# Editing a nanobody against a Phnomibacter cytoskeletal protein

The starting design was a 120-residue nanobody laid across the strands and loops of a polymer-forming cytoskeletal protein from Phnomibacter. All structures and changes in binding described here were predicted by computation, and none was measured.

Target sequence: MGDAQPGSDATTIVAAGTKAIGDFECANHLRIDGQIEGNIQCDSKVVIGQSGKVSGAISCGNADISGHLFGDIVVAESLILRKSAVVHGDIQANLLQMEAGVTFNGKCHMGPKTGADSIALKKTKKQPVLVTDDAD

Starting nanobody: QVQLQESGGGLVQAGGSLRLSCAASGSTDDIFLMDWDRQAPGKQRELVATIYFLGSTKYADSVKGRFTISRDNAKNTVYLQMNSLKPEDTAVYYCNALGAASRRIGPYYWGQGTQVTVSS

Residues are numbered sequentially along each chain, not by an antibody scheme. The nanobody's CDR2 loop gathered around target D43, hydrogen-bonding to it through L54, G55 and S56, and also reached target E25 and E77. In CDR1, F32 lay against target C42, S59 and C60. In CDR3, L98 and A101 covered the stretch from target D72 to A76. Binder D35 and D37 formed salt bridges with target K113.

Each variant carried one edit to the nanobody and was compared with the parent sequence, the best design up to that point.

## 1. K58R

Binder K58, in CDR2, formed a salt bridge with target E77. With arginine there, the variant ranked far lower and was dropped. No reliable pose emerged. The charge was preserved, so arginine's broader tip may have fitted poorly, but no contacts were available to confirm this.

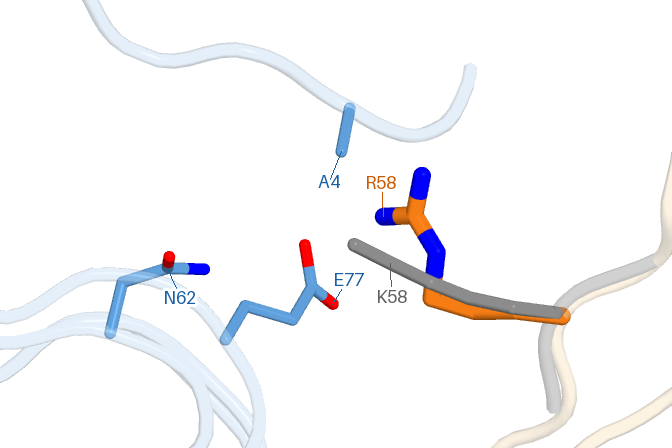
K58R near target N62 and E77, with the old side chain gray, the new one orange and target residues blue. These views use one predicted model apiece and draw its polar contacts as dashes; a bond that most other predictions lack is treated as absent in the text.

## 2. Y52R

Y52, also in CDR2, rested against target D43 and A76 and hydrogen-bonded to E77. The modelled interface deteriorated sharply with arginine, and the nanobody could not be placed with confidence. A positive charge looks attractive between acidic residues, but it probably could not replace the flat packing surface of the ring.

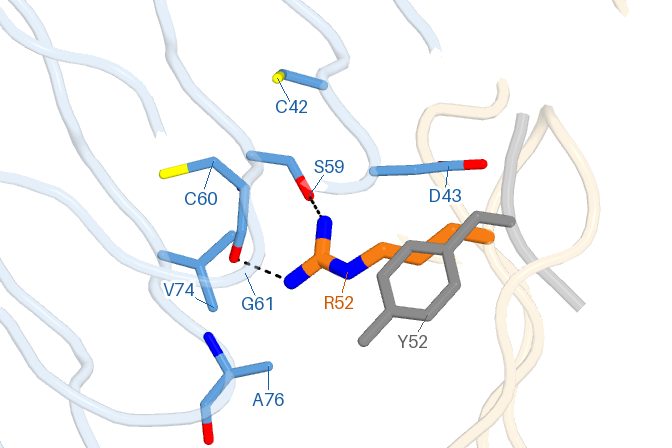
Y52R with nearby target residues, including D43, G61 and A76.

## 3. L33Y

L33, in CDR1, only grazed target A76. Tyrosine made the modelled interaction much weaker and left the pose uncertain. A residue with little target contact can still have little room, and the aromatic ring may have crowded its surroundings.

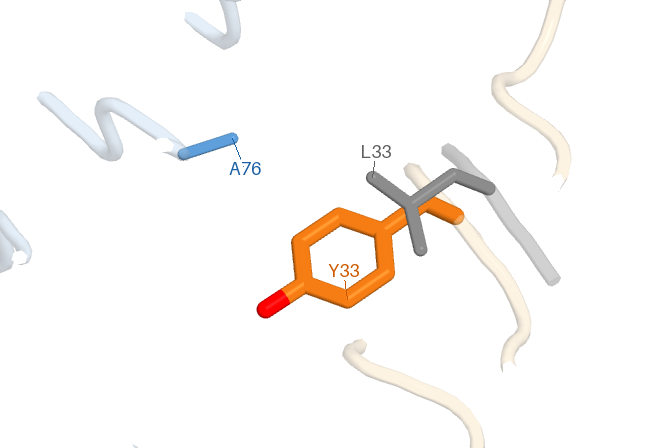
L33Y beside target A76.

## 4. P107F

P107, in CDR3, had only marginal contact with target Q92. The phenylalanine variant ranked higher and became the parent sequence.

F107 itself still only brushed Q92, but the pose shifted and binder I105 settled against target V74, D90 and Q92. Binder D35, D37 and Y108 lost their contacts with target K113. The benefit was probably indirect: removing proline's backbone constraint may have let CDR3 lie differently.

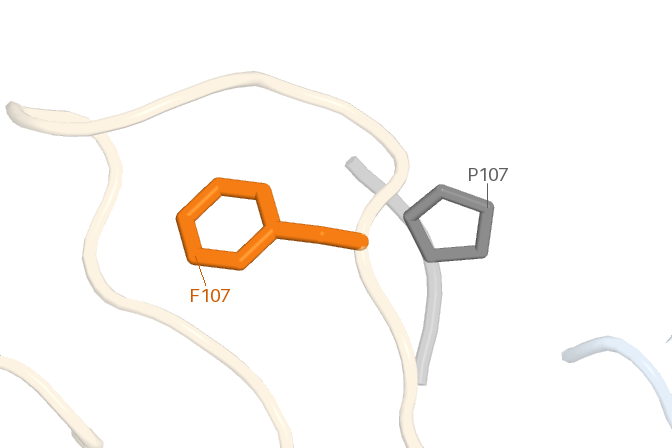
P107F, with no target residue close enough to be drawn.

## 5. Y52R

Arginine at 52 was tried again in the new parent sequence, where Y52 touched target D43, G61 and A76 and hydrogen-bonded to E77. The variant ranked far lower, again without a dependable pose. The altered CDR3 apparently did nothing to make the tyrosine dispensable.

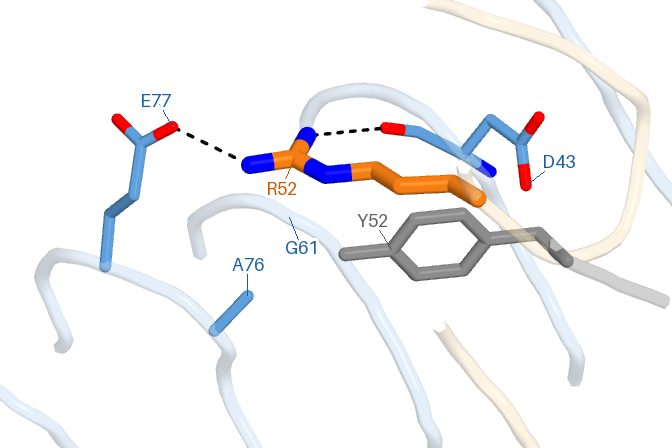
Y52R among target D43, G61, A76 and E77.

## 6. F53R

F53, in CDR2, lay against target E25 and Q41, and its backbone hydrogen-bonded to D43. With arginine, the modelled interface improved, and the edit was carried forward.

R53 formed a salt bridge with target E25 and both touched and hydrogen-bonded to Q41. As the pose shifted, binder S102 met target N39, and binder D35 and Y108 regained target K113. An acid and an amide are natural partners for arginine, which likely suited this polar patch better than a hydrocarbon ring.

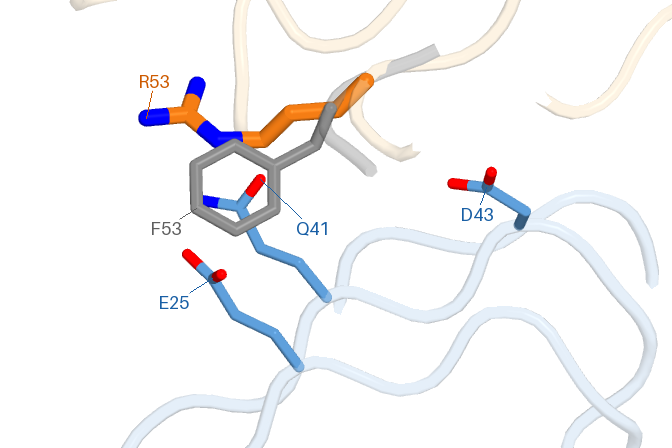
F53R with target E25, Q41 and D43.

## 7. L98E

L98, in CDR3, sat against target V74. Glutamate made the modelled interaction weaker, so leucine stayed.

In a shifted pose, E98 kept the V74 contact, hydrogen-bonded to target Q92 and formed a salt bridge with K113. Binder Y108 also engaged Q92. These gains may not have repaid the cost of stripping water from a carboxylate beside a nonpolar valine.

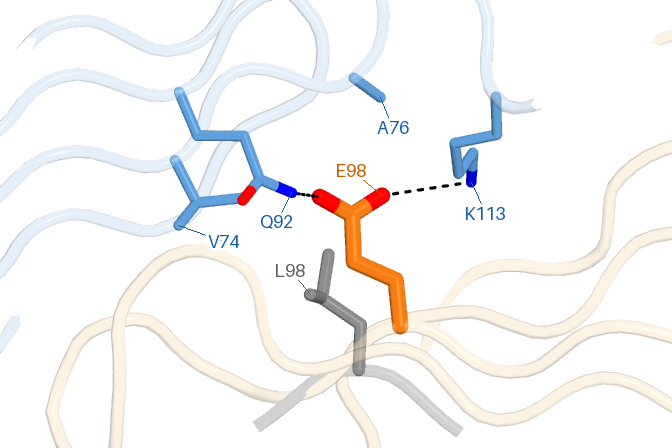
L98E with target V74, A76, Q92 and K113.

## 8. A100P

A100, in CDR3, lightly touched target Q41 and S59. Proline strengthened the modelled interaction and joined P107F and F53R in the parent sequence.

P100 made the same faint contacts, but the pose moved and binder framework residue W110 came to rest on target T114 and G115. Proline restricts the backbone and may have held the loop in a favorable shape.

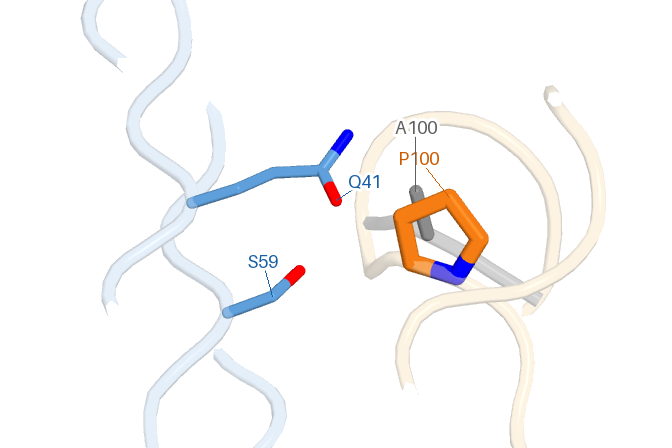
A100P beside target Q41 and S59.

## 9. I105L

I105, in CDR3, now spanned target D72, V74, D90, I91 and Q92. The leucine variant ranked about the same, and the parent sequence was retained. Of those partners, L105 kept only D90. The contacts did not explain why that loss cost so little.

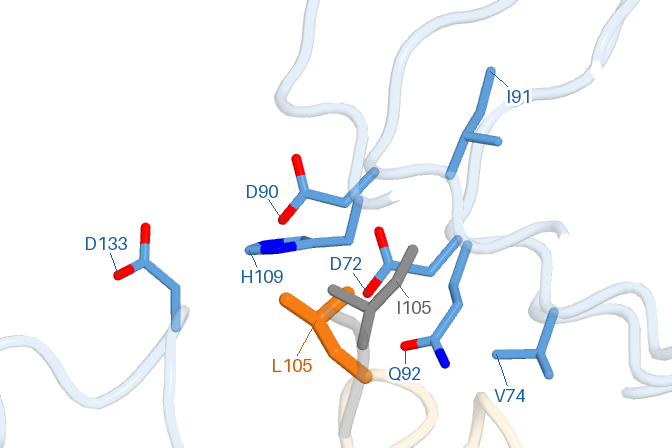
I105L with nearby target residues, including D72, V74, D90, I91 and Q92.

## 10. R53F

This edit restored the original phenylalanine in place of R53, which paired with target E25 and lay against Q41. The modelled interface deteriorated greatly.

F53 touched E25 and Q41 and recovered its backbone hydrogen bond to target D43. However, the salt bridge was gone, and in the shifted pose binder W110 left target T114. The reversal supported the inference that this patch favors arginine's charge.

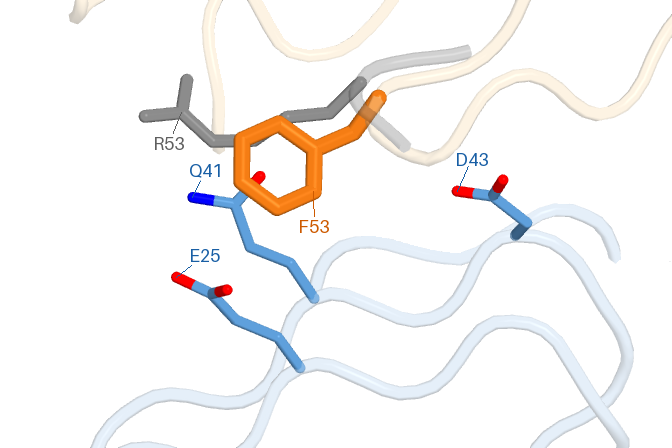
R53F with target E25, Q41 and D43.

## 11. Y52H

Y52 at this stage lay against target D43, G61 and A76. Histidine ranked far lower and gave no trustworthy pose. Together with the arginine variants, this suggested a need for tyrosine's larger ring, which a smaller, more polar one could not meet.

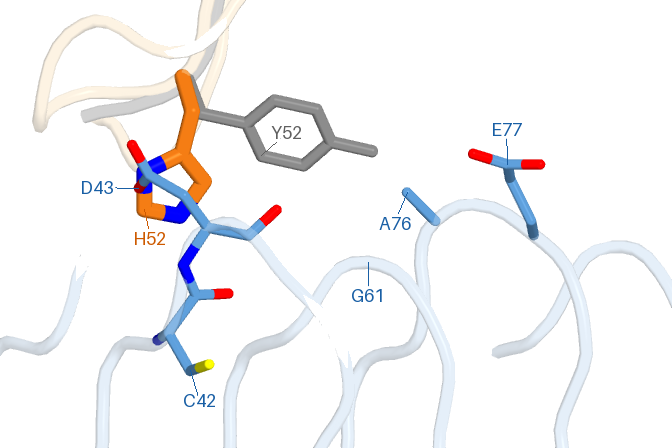
Y52H with nearby target residues, including D43, G61, A76 and E77.

## 12. G106S

G106, in CDR3, hydrogen-bonded through its backbone to target Q92. The modelled interaction got weaker with serine.

S106 only skimmed target V74 and Q92, without that bond, and the pose shifted so that binder I105 lost Q92 too. Glycine allows close approach and backbone angles that other residues resist, and either property could have mattered.

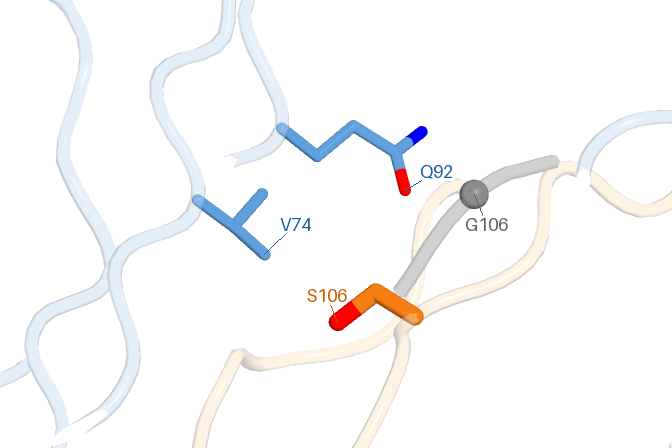
G106S near target V74 and Q92.

## 13. G106A

Alanine was next to replace the glycine whose backbone bonded to target Q92. This variant also ranked lower.

A106 lost the bond and merely grazed target L121, while the pose shifted and binder I105 came away from target V74, I91 and Q92. Since a methyl group was enough, the trouble at 106 was probably the presence of a side chain rather than serine's hydroxyl.

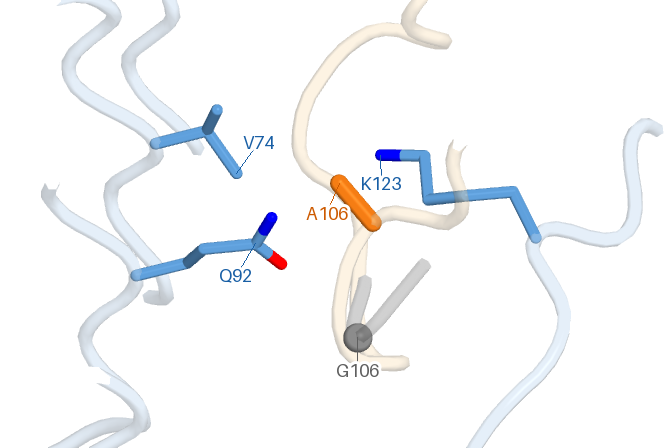
G106A with target V74, Q92 and K123.

## 14. L54N

L54, in CDR2, nestled against target E25, C26, A27 and D43, with a backbone hydrogen bond to D43. Asparagine caused a large deterioration in the modelled interface, and no convincing pose remained. A shorter, polar side chain likely could not reproduce leucine's nonpolar fit against C26 and A27.

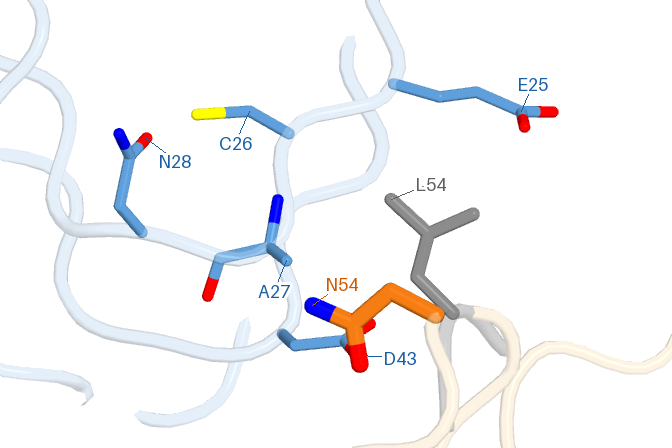
L54N with nearby target residues, including E25, C26, A27 and D43.

## 15. L54I

The same leucine, with its contacts to target E25, C26, A27 and D43, was changed to isoleucine. The modelled interaction got weaker, though less severely than with asparagine.

I54 kept all those contacts and the backbone bond, in a shifted pose. The contacts therefore did not explain the loss, although branching closer to the backbone may have made the fit less comfortable.

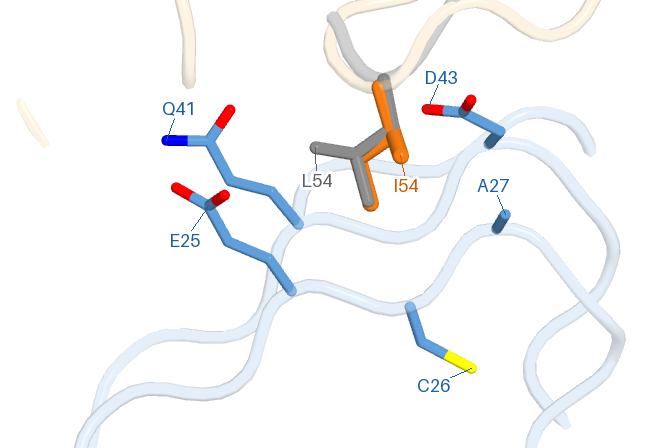
L54I with target E25, C26, A27, Q41 and D43.

## 16. L98A

Alanine replaced the leucine that covered target V74. The variant ranked far lower.

A98 held no consistent contact with the target. The pose moved, bringing binder P100 against target Q41 but separating binder W110 from target T114 and G115. Glutamate had still reached V74 and had cost less, so side-chain reach seemed important here, with nonpolar character an added advantage.

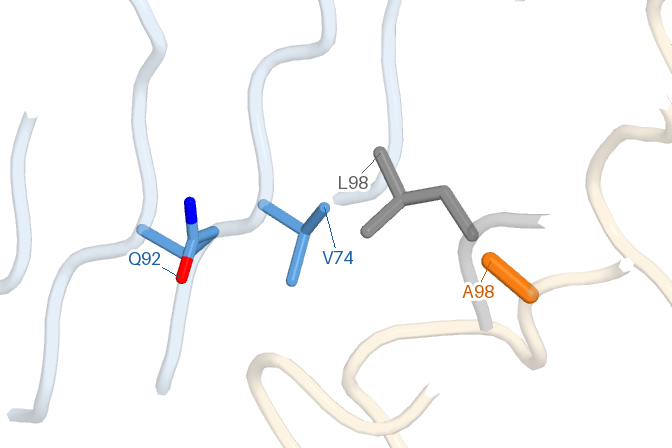
L98A near target V74 and Q92.

## 17. F32V

F32, in CDR1, covered target Q41, C42, S59 and C60. With valine, the modelled interaction became far weaker and the nanobody's placement was unresolved. Valine is also hydrophobic, but was probably too small to span these neighboring strands.

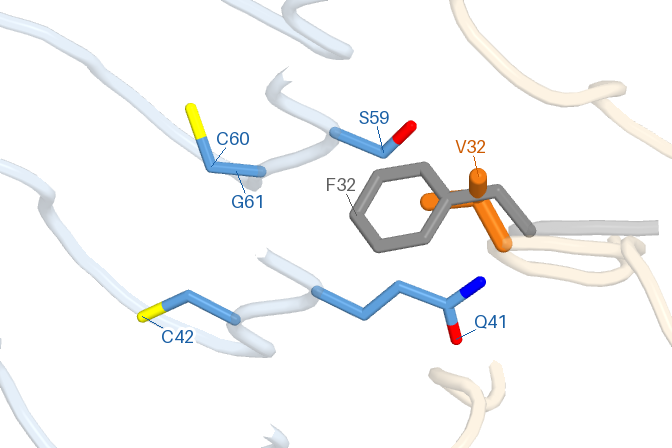
F32V with target Q41, C42, S59, C60 and G61.

## 18. L33F

L33, still only just in contact with target A76, was changed to phenylalanine. The modelled interface deteriorated markedly, and the parent sequence stood.

F33 pressed more fully against A76, and binder L98 reached target Q92. In the shifted pose, however, binder F32 lost target Q41, and binder W110 lost target T114 and G115. Both aromatic replacements at 33 fared badly, pointing to ring bulk rather than tyrosine's hydroxyl.

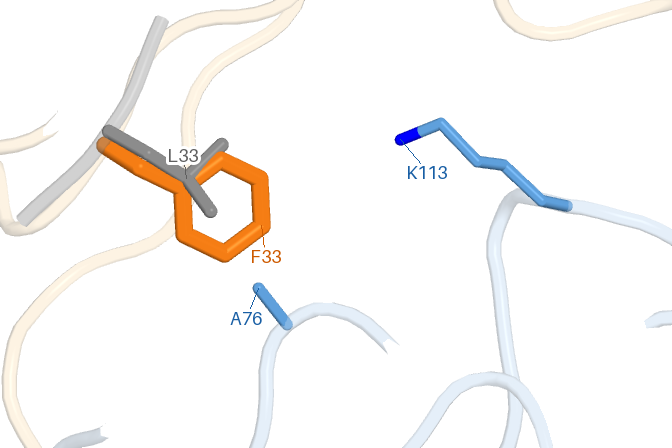
L33F with target A76 and K113.

## The final design

The best design came from variant 8 and carried F53R, A100P and P107F. It ranked far higher than the start, and its predicted interface was moderately confident.

Final nanobody: QVQLQESGGGLVQAGGSLRLSCAASGSTDDIFLMDWDRQAPGKQRELVATIYRLGSTKYADSVKGRFTISRDNAKNTVYLQMNSLKPEDTAVYYCNALGPASRRIGFYYWGQGTQVTVSS

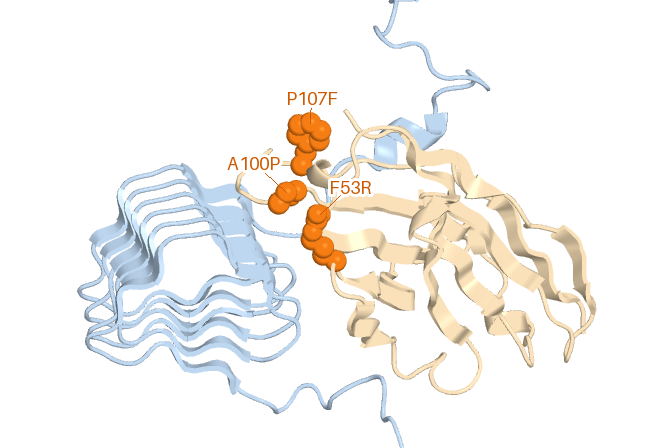
The final complex, with the target pale blue, the binder pale orange and side chains that differ from the start as orange spheres.

## What this target wants from a binder

Around target D43, the predictions favored a closely fitted CDR2: tyrosine at binder 52, arginine at 53 facing target E25 and Q41, leucine at 54 against target C26 and A27, and lysine at 58 for target E77. In CDR1, they favored a broad ring at 32 over target C42 and C60, with leucine rather than an aromatic beside it at 33.

In CDR3, they favored leucine at 98 against target V74, proline at 100, isoleucine or leucine at 105, glycine at 106 and phenylalanine over proline at 107. The gains at 100 and 107 seemed to come through loop shape. Binder D35, D37, Y108 and W110 held the region around target K113 in the final model, but were never edited.

The predictions disfavored shrinking binder 32, 52 or 98, placing polar side chains at 54 or 98, and adding a side chain at 106. Charge helped at 53 but not at 52 or 98, so a nearby opposite charge on the target was not reason enough to give up a well-fitted side chain.